Target, the molybdopterin synthase sulfur carrier subunit from Ixodidae (possibly one domain of it): MPGWLSVRLLLFANARELAGTSEASLIVPAVLRDVDELKQIIFAAHPKLATLEHSAVIAVNESYIEPGVEVTLRQGDEVAFIPAISGG

Starting antibody Fv, numbered sequentially along each chain: VH: EVQLVESGGNLVQPGGSLRLSCEVSGFTISKYDMSWVRQAPGQGLEWLSIIDRNGRTGYAESVKDRFTISRPDSKNTLYLQMNSLRAEDTGTYFCARPPQPYTDDMDVWGQGTTVTVSS VL: DIQMTQSPSSLSASVGDRVTITCQASQDVYKLLNWYQQKPGKAPKLLIYGASKLQTGVSSKFSGSGSGTHFTLTISSLQPEDIATYYCQQLSEGSTSFGGGTKVEIK

The predicted pose of the binder on its target:
């Protein structure tokens, strides 16, 4: 269904430090073409997180999102922005 | 310059049909959510329909099953097909690019086109 | 559909006054609420999105607050160019609706 949702953005490790918070509200479309579109929305709201674009992964309600797959969200979903651990 | 221009408003009889057009310049319509909103004379705004950038559609209950929003890929134009028109459909119809959290772009509205439904 | 109730339906205030307009939703719309200004004979214009975020190019005299079911638009110092009707709009999933509007006039 078309429309916007309010989701909880959870920020871990140095993402928390760059954004200055561990949690924020994020307004998103209910359906996104892929995880990269979700990342771009996150970066529009928190520009400093863009430095982690290539190392971070996204989980929705504790499930990692596969690249290239359509992402469907629901009101109040938890979107975790998780930087990769160095050395890995 | 970003611009929306509505056309196709007319006088129609109850039960009739009308198709509104919204010609878009200054941006690619398929990259944005697009909406129709109407305003009866002297009344408030009423949202009617949306088509999102993925082609998914939504409708207000008052027009569901009578109105169809579309944006064919061959044109940079938004349409609203209105069937089974009623007197309460009388008003000014605006096409709009609503605000979107992921583009930072301003909302854009047309000047409106007038539809009158009367015997 | 989610019903949006705006208050007051109209008001008159003096130049320089602080004006407050409220909007109540029949159910939780989170922060999915916009405020619009419509001047006579013109198309609407977005002022506030996401309940409290000021749209680019809009005067900071406008501010929004609230979440859930109760929302407020404030005009910090009313001026003649602010004569307009103001609308809230909820954008909760799968539907949207406007409030009935608040007509603002200068005494």
């Amino acid at each position: 269904m078309p429309g916007w949702l309010s989701v909880r953005l959870l920020l871990f490790a140095n993402a928390r430090e760059l954004a200055g918070t561990s949690e924020a509200s994020l307004i998103v479309p209910a359906v996104l073409r892929d995880v990269d579109e979700l990342k771009q929305i996150i970066f529009a709201a928190h520009p400093k997180l863009a430095t982690l674009e290539h190392s971070a992964v996204i989980a929705v309600n504790e499930s990692y999102i596969e690249p290239g797959v359509e992402v469907t969200l629901r009101q109040g979903d938890e979107v975790a922005f998780i930087p990769a651990i160095s050395g890995g | 310059e970003v611009q929306l221009v509505e056309s196709g408003g007319n006088l129609v009889q109850p039960g009739g049909s009308l198709r509104l057009s919204c010609e878009v310049s200054g941006f690619t319509i398929s990259k944005y959510d697009m909406s129709w909103v109407r305003q009866a004379p002297g009344q408030g705004l009423e949202w009617l329909s949306i088509i999102d950038r993925n082609g998914r559609t939504g409708y207000a209950e008052s027009v569901k099953d009578r109105f169809t929003i579309s944006r064919p890929d061959s044109k940079n134009t938004l349409y609203l097909q209105m069937n089974s028109l009623r007197a309460e459909d009388t008003g000014t119809y605006f096409c709009a690019r609503p605000p979107q959290p992921y583009t930072d772009d301003m909302d854009v509205w047309g000047q409106g086109t007038t539809v009158t439904v009367s015997s | 559909d989610i019903q949006m109730t705006q208050s007051p339906s109209s008001l008159s205030a003096s130049v320089g006054d602080r004006v407050t307009i409220t909007c109540q939703a029949s159910q939780d719309v989170y922060k999915l609420l916009n405020w619009y200004q419509q001047k006579p004979g013109k198309a609407p214009k977005l002022l506030i999105y996401g309940a409290s975020k000021l749209q680019t190019g809009v005067s900071s005299k406008f501010s929004g607050s609230g979440s859930g079911t109760h929302f407020t638009l404030t005009i910090s110092s009313l001026q003649p160019e602010d004569i307009a009707t103001y609308y809230c709009q909820q954008l909760s999933e799968g539907s949207t609706s406007f409030g009935g509007g608040t007509k603002v006039e200068i005494k």

The site takes in the target's N-terminal stretch from Pro2 to Ser6, a largely nonpolar patch of Ile27, Pro29, Val31 and Ile41, and the polar residues Arg33, Glu37, Glu70 and Gln75. Nothing here was assayed: structures and effects on binding are all model predictions. The starting design is the first running best.

How does heavy-chain G58T with light-chain L32K + E93S fare? It underperforms the start in silico. Light-chain Leu32 lay against target Trp4, Leu5 and Ile27, light-chain Glu93 against Leu5 and Gln75, and heavy-chain Gly58 only grazed Pro2. The mutant has no reliable pose. Lysine's charge may sit poorly among those nonpolar side chains, though any of the replacements could be responsible.

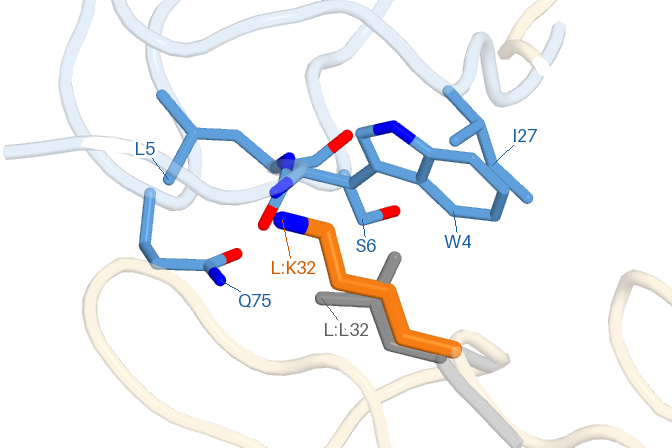
Light-chain L32K overlaid on the earlier pose near target Trp4, Leu5 and Ile27, with the old side chain gray, the new one orange and target residues blue. Throughout, dashed lines are the polar contacts of just the one model drawn; only those that persist from model to model count as bonds in the text.

What comes of heavy-chain P101A with light-chain E93D? This pair also underperforms in silico, and cannot be placed with confidence. Heavy-chain Pro101 rested on target Trp4 and Ile27; alanine offers less surface and a looser loop, which may matter. The effect of shortening light-chain Glu93 cannot be separated out.

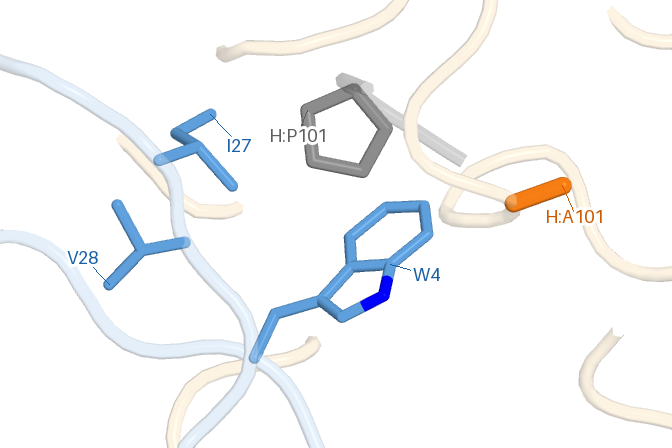
Heavy-chain P101A overlaid on the earlier pose, with target Trp4, Ile27 and Val28.

What about heavy-chain P99L with light-chain E93Y? In silico, the mutant underperforms the start. Heavy-chain Pro99 touched target Trp4, and light-chain Glu93 touched Leu5 and Gln75. No dependable pose shows where the larger side chains go, although removing a proline could reshape CDR-H3.

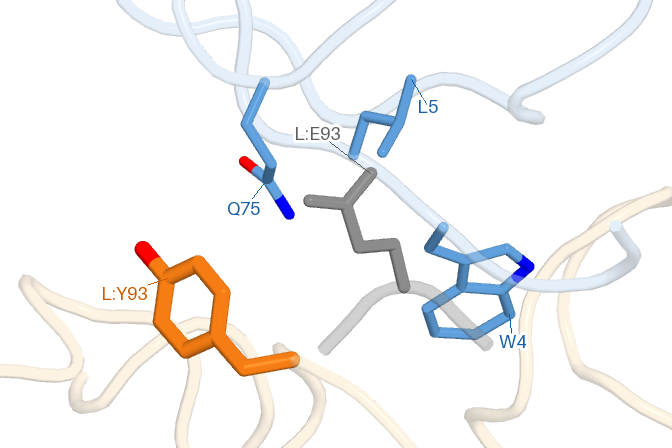
Light-chain E93Y overlaid on the earlier pose, with target Trp4, Leu5 and Gln75.

How does heavy-chain I50L + Q100K compare? It outperforms the start in silico and becomes the running best. Heavy-chain Leu50 meets target Pro2 as isoleucine did, and heavy-chain Lys100 skims Trp4 as glutamine did, so these contacts explain little. Elsewhere, heavy-chain Tyr102 trades target Pro29 for Leu26 and a hydrogen bond to the Ile27 backbone, which may help. Target Arg33 loses its hydrogen bond with heavy-chain Asn54 and now lies near the like charge of heavy-chain Arg53.

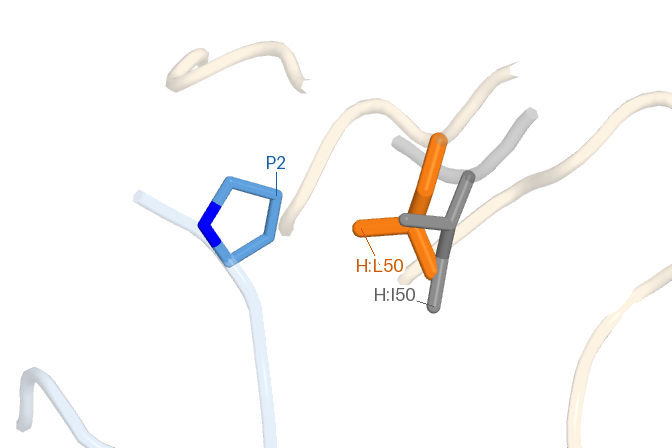
Heavy-chain I50L beside target Pro2.

What happens with light-chain K31I + L91F + E93Y? The mutant outperforms the running best in silico and takes its place. Light-chain Lys31 had no lasting contact, whereas isoleucine lies on target Ser25 and Ile27. Light-chain Phe91 keeps target Trp4 and adds Ile27. Light-chain Tyr93 retains the backbone hydrogen bond that glutamate had formed with target Trp4, bonds to the Met1 backbone, and spreads from Leu5 onto Met1, Pro2, Gly3 and Ala30. Wider nonpolar coverage plausibly helps. E93Y also appeared in an underperforming mutant, so its context seems to matter.

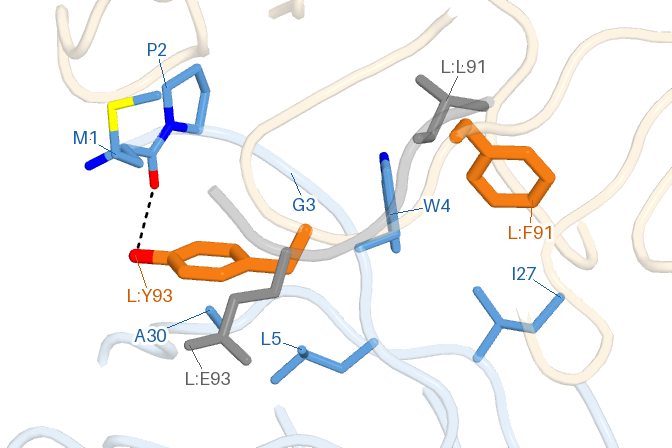
Light-chain E93Y + L91F with target Met1 through Leu5, Ile27 and Ala30.

What does heavy-chain D52E with light-chain L32P do? It underperforms in silico by a wide margin, leaving no trustworthy pose. Heavy-chain Asp52 sat against target Pro2, and light-chain Leu32 against Trp4, Leu5, Ser6 and Ile27. Proline removes a backbone NH and may distort CDR-L1, while the longer glutamate may crowd its neighbors.

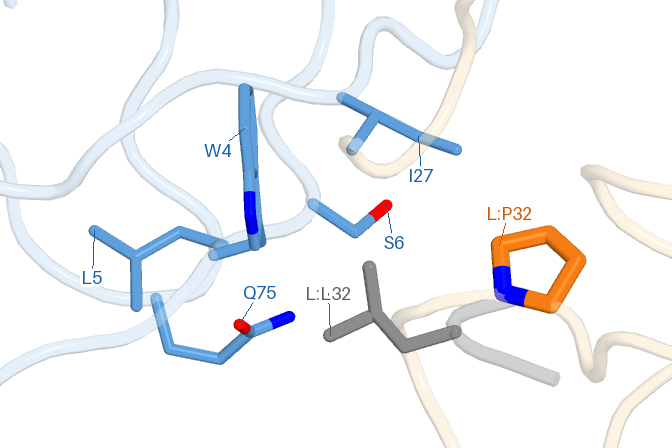
Light-chain L32P overlaid on the earlier pose, with target Trp4, Leu5, Ser6 and Ile27.

And heavy-chain T57V + G58H with light-chain L32F? This mutant heavily underperforms in silico, and its placement is uncertain. Heavy-chain Thr57 and Gly58 only brushed target Met1 and Pro2. Phenylalanine may be too bulky for the spot light-chain Leu32 held along target Trp4 to Ser6, but histidine adds bulk too, and either could be the cause.

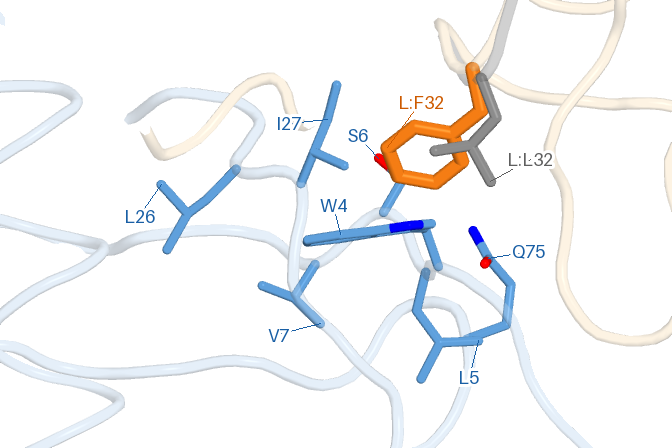
Light-chain L32F overlaid on the earlier pose, with target Trp4 through Val7, Ile27 and Gln75.

Where does heavy-chain L50K with light-chain F91L land? Far below the running best: it underperforms sharply in silico, with no credible pose. Lysine brings a charge to where heavy-chain Leu50 met target Pro2, and leucine removes the light-chain Phe91 ring from Trp4 and Ile27. Earlier designs held a pose with light-chain Leu91, which casts more suspicion on the lysine.

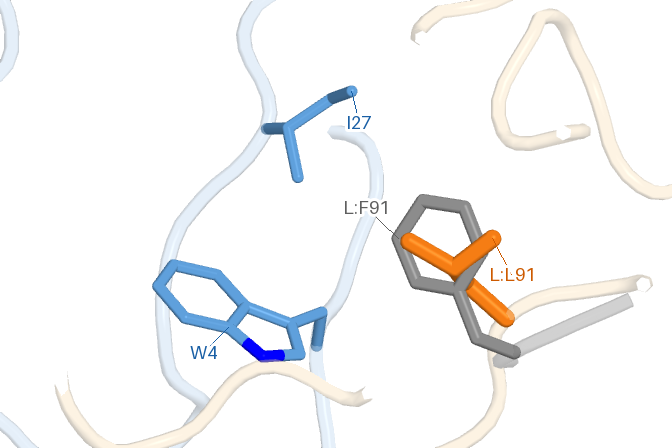
Light-chain F91L overlaid on the earlier pose, with target Trp4 and Ile27.

How does heavy-chain L50I with light-chain S92T + Y93E perform? It roughly matches the running best in silico and is not kept. Heavy-chain Ile50 still meets target Pro2, and light-chain Thr92 barely reaches Trp4 and Gln75. Light-chain Glu93 gives up tyrosine's contacts with target Met1 through Gly3, but keeps Leu5, Ala30 and the backbone bond to Trp4. The tyrosine's extra reach thus seems dispensable.

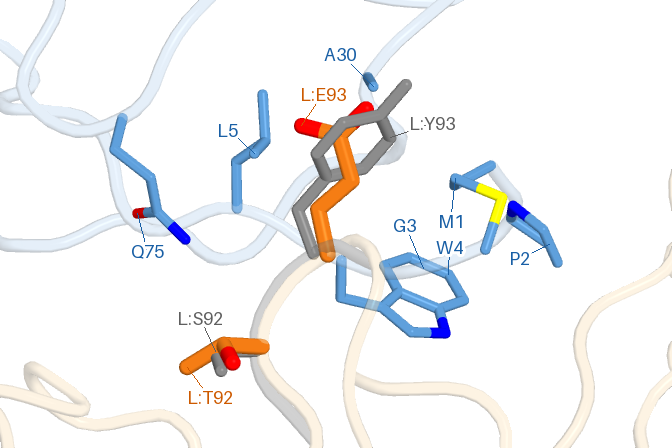
Light-chain Y93E + S92T with target Met1 through Leu5, Ala30 and Gln75.

What follows from heavy-chain R53Y with light-chain F91N? The pair badly underperforms in silico, and no pose is convincing. Tyrosine removes heavy-chain Arg53's like-charge approach to target Arg33, but also its salt bridge with Glu37. Asparagine puts a small polar group where light-chain Phe91 covered target Trp4 and Ile27. Either loss could be costly.

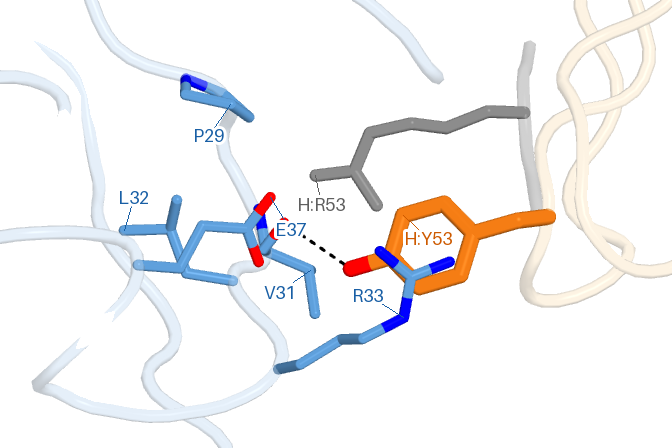
Heavy-chain R53Y overlaid on the earlier pose, with target Pro29, Arg33 and Glu37.

What is the effect of heavy-chain T57I + G58A with light-chain Y93D? The mutant comes out about level in silico, so the running best stands. Heavy-chain Ile57 loses threonine's faint contact, while heavy-chain Ala58 settles against target Pro2. Light-chain Asp93 merely grazes target Met1, giving up tyrosine's packing and hydrogen bonds. Unless alanine compensates, those contacts appear to contribute little.

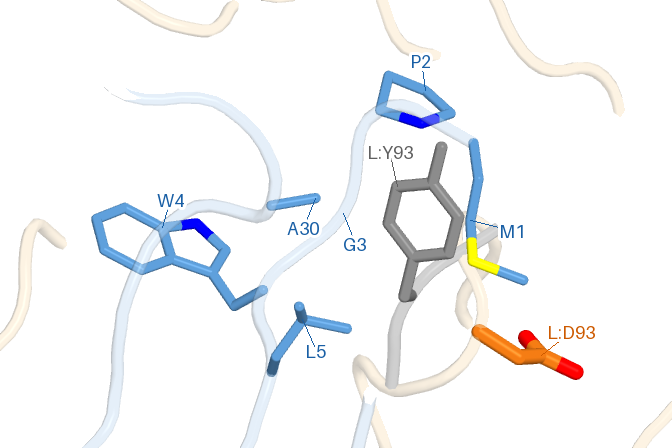
Light-chain Y93D with target Met1 through Leu5 and Ala30.

How does light-chain L32S fare? It outperforms the running best in silico and is carried forward. Leucine lay across target Trp4, Leu5, Ser6 and Ile27; serine instead hydrogen-bonds to Gln75 and to both the backbone and side chain of Ser6. Heavy-chain Asp33 gains a hydrogen bond to target Trp4, and heavy-chain Arg53 gains contact with Pro29 and a bond to the Val31 backbone. Some contacts lapse, including light-chain Tyr93's bond to target Met1.

This lone replacement earns the credit. A small hydroxyl side chain apparently suits the exposed polar groups of the target strand, consistent with the poorer mutants that carried lysine, proline or phenylalanine here.

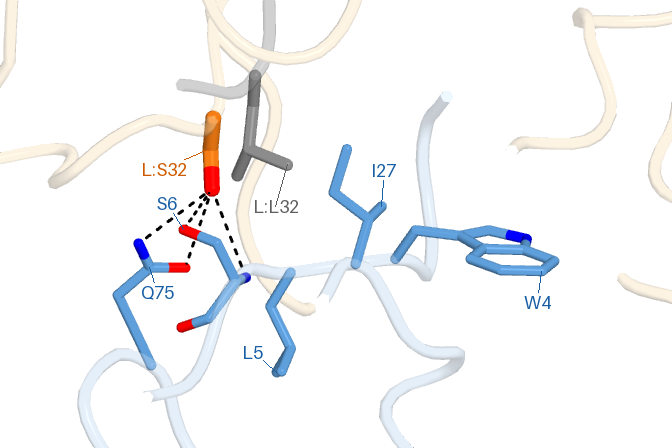
Light-chain L32S with target Trp4, Leu5, Ser6, Ile27 and Gln75.

What about heavy-chain D33Q + P101W with light-chain V29L? In silico it underperforms severely, with no dependable pose. Heavy-chain Asp33 hydrogen-bonded to target Trp4, heavy-chain Pro101 nestled against Met1, Trp4 and Ile27, and the light-chain Val29 backbone bonded to Gln75. Every replacement is larger, so crowding is plausible. With the earlier alanine mutant, this suggests that proline's compact ring suits heavy-chain position 101.

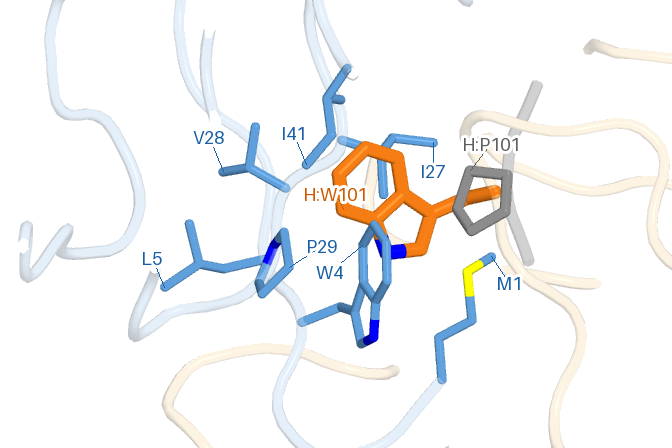
Heavy-chain P101W overlaid on the earlier pose, with target Met1, Trp4, Ile27 and Ile41.

What comes of light-chain S92G + T96S? This mutant outperforms in silico and becomes the running best. Light-chain Ser92 touched target Gln75, whereas glycine forms a backbone-to-backbone hydrogen bond with Trp4. Light-chain Ser96 loses threonine's contact with target Pro2. Meanwhile heavy-chain Asp52 bonds to the target Gly3 backbone, heavy-chain Arg56 reaches Pro2, and heavy-chain Lys100 returns to Trp4. Trimming CDR-L3 may let the target's N-terminus seat more closely, though neither replacement is tried alone.

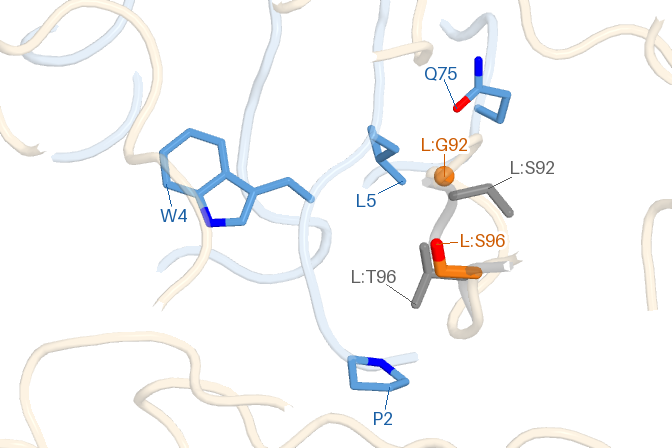
Light-chain S92G + T96S with target Pro2, Trp4, Leu5 and Gln75.

How does light-chain Y30S + G92I compare? It underperforms greatly in silico and yields no reliable pose. Light-chain Tyr30 covered target Ser6, Val7, Arg8 and Ser25, a surface too broad for serine. Isoleucine may hinder the backbone bond between light-chain Gly92 and target Trp4, although threonine was tolerated at that position before the bond formed.

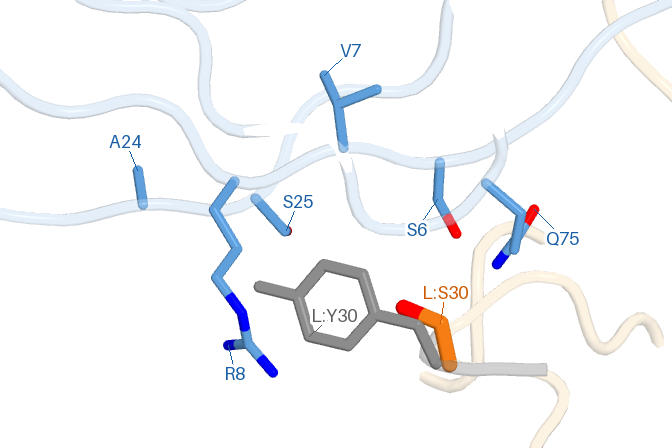
Light-chain Y30S overlaid on the earlier pose, with target Ser6, Val7, Arg8 and Ser25.

What happens with heavy-chain L50W + Y102V and light-chain Y30E? The mutant underperforms by a long way in silico, and the pose shifts. Heavy-chain Tyr102 spanned target Leu26, Ile27, Ile41, Ala44 and Ala45 and bonded to the Ile27 backbone; valine keeps only Ile41. Light-chain Glu30 leaves the strand surface tyrosine covered and just brushes target Trp4, Leu5 and Gln75. Heavy-chain Trp50 meets target Met1 instead of Pro2, and heavy-chain Asp52 loses Pro2 and Gly3. Losing both broad rings probably matters, as may tryptophan's bulk.

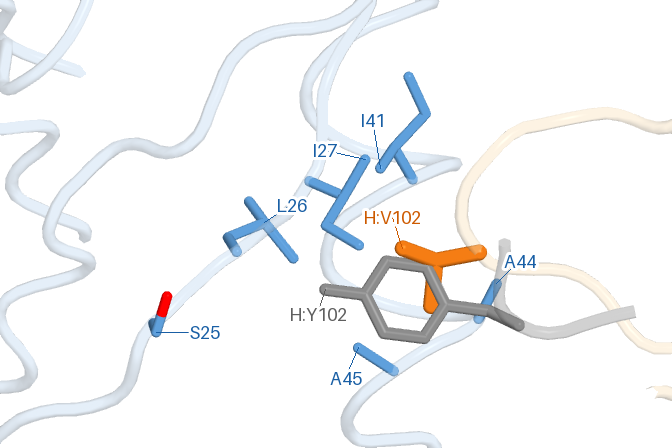
Heavy-chain Y102V with target Leu26, Ile27, Ile41, Ala44 and Ala45.

And heavy-chain D33N with light-chain Y93R? It strongly underperforms in silico and adopts a different pose. Heavy-chain Asn33 bonds to target Glu62 instead of Trp4. Light-chain Tyr93 had come to rest on target Gln75, while arginine's backbone bonds to Ser63. Both replacements make the binder more positive, which might favor another surface. Since light-chain position 93 has tolerated quite different residues, losing the aspartate may matter more.

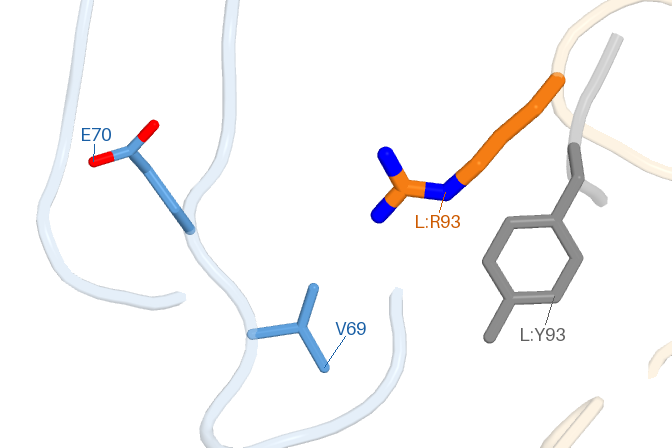
Light-chain Y93R, with the old binder laid onto the new pose, near target Val69 and Glu70.

Where does heavy-chain D52S + R53P with light-chain F91V land? It underperforms the running best in silico by a large margin, in a shifted pose. Heavy-chain Asp52 held target Pro2 and the Gly3 backbone, and heavy-chain Arg53 held Pro29 and Glu37; neither replacement keeps a steady contact. Light-chain Val91 swaps phenylalanine's packing on target Trp4, Leu5 and Ile27 for a backbone bond with Gly3. Heavy-chain Leu50 and Arg56 also leave target Pro2, and new light-chain contacts with Trp4 and Gln75 apparently cannot make up for the loosened CDR-H2.

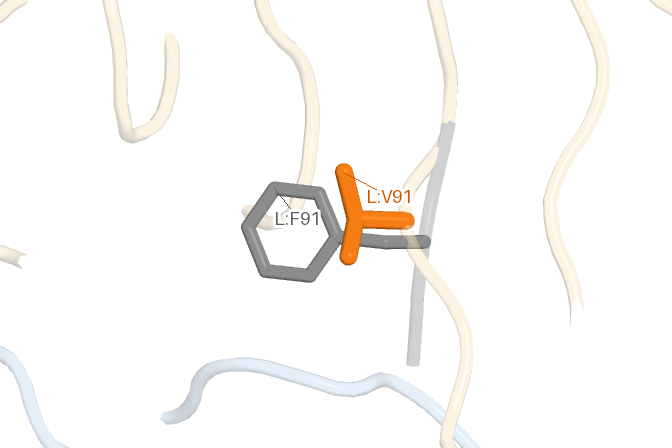
Light-chain F91V, with the old binder laid onto the new pose and no target residue close enough to draw.

The overall best carries heavy-chain I50L + Q100K and light-chain K31I + L32S + L91F + S92G + E93Y + T96S. It far outperforms the start in silico, and its interface is predicted with confidence.

Its sequence: VH: EVQLVESGGNLVQPGGSLRLSCEVSGFTISKYDMSWVRQAPGQGLEWLSLIDRNGRTGYAESVKDRFTISRPDSKNTLYLQMNSLRAEDTGTYFCARPPKPYTDDMDVWGQGTTVTVSS VL: DIQMTQSPSSLSASVGDRVTITCQASQDVYISLNWYQQKPGKAPKLLIYGASKLQTGVSSKFSGSGSGTHFTLTISSLQPEDIATYYCQQFGYGSSSFGGGTKVEIK

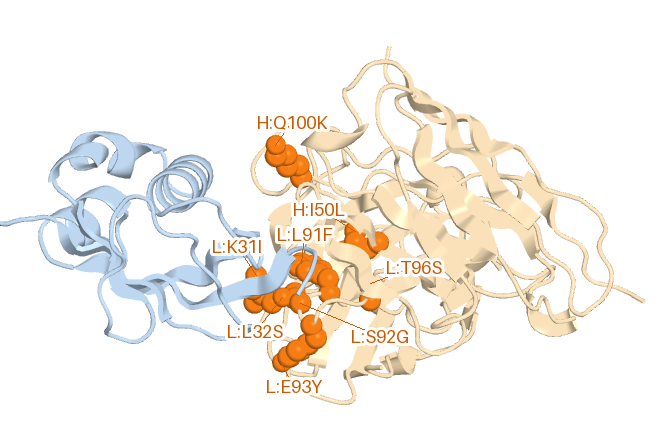
The whole final complex, with the target pale blue, the binder pale orange and side chains that differ from the start as orange spheres.

The predictions favor a binder that surrounds target Trp4 and Ile27 with close-fitting nonpolar groups, chiefly light-chain Phe91 and Ile31 and heavy-chain Pro101, while heavy-chain Asp33 hydrogen-bonds to Trp4. They favor small residues along the target's N-terminal strand: light-chain Ser32 for bonds to Ser6 and Gln75, the best-isolated gain, and light-chain Gly92 for backbone pairing with Trp4. Broad tyrosine rings suit the flanks, with light-chain Tyr30 over target Ser6 to Arg8 and heavy-chain Tyr102 reaching the helix at Ile41 to Ala45. Target Pro2 is best met by leucine or isoleucine at heavy-chain 50 beside Asp52, and target Glu37 and Glu70 by heavy-chain Arg53 and Arg56. Light-chain 93 looks comparatively permissive.

The predictions disfavor bulk, charge or proline at light-chain 32, lysine or tryptophan at heavy-chain 50, smaller residues at light-chain 91, and the loss of heavy-chain Asp33, Asp52, Arg53, Pro101 or either flanking tyrosine. These cautions come from combined replacements, so each is an inference.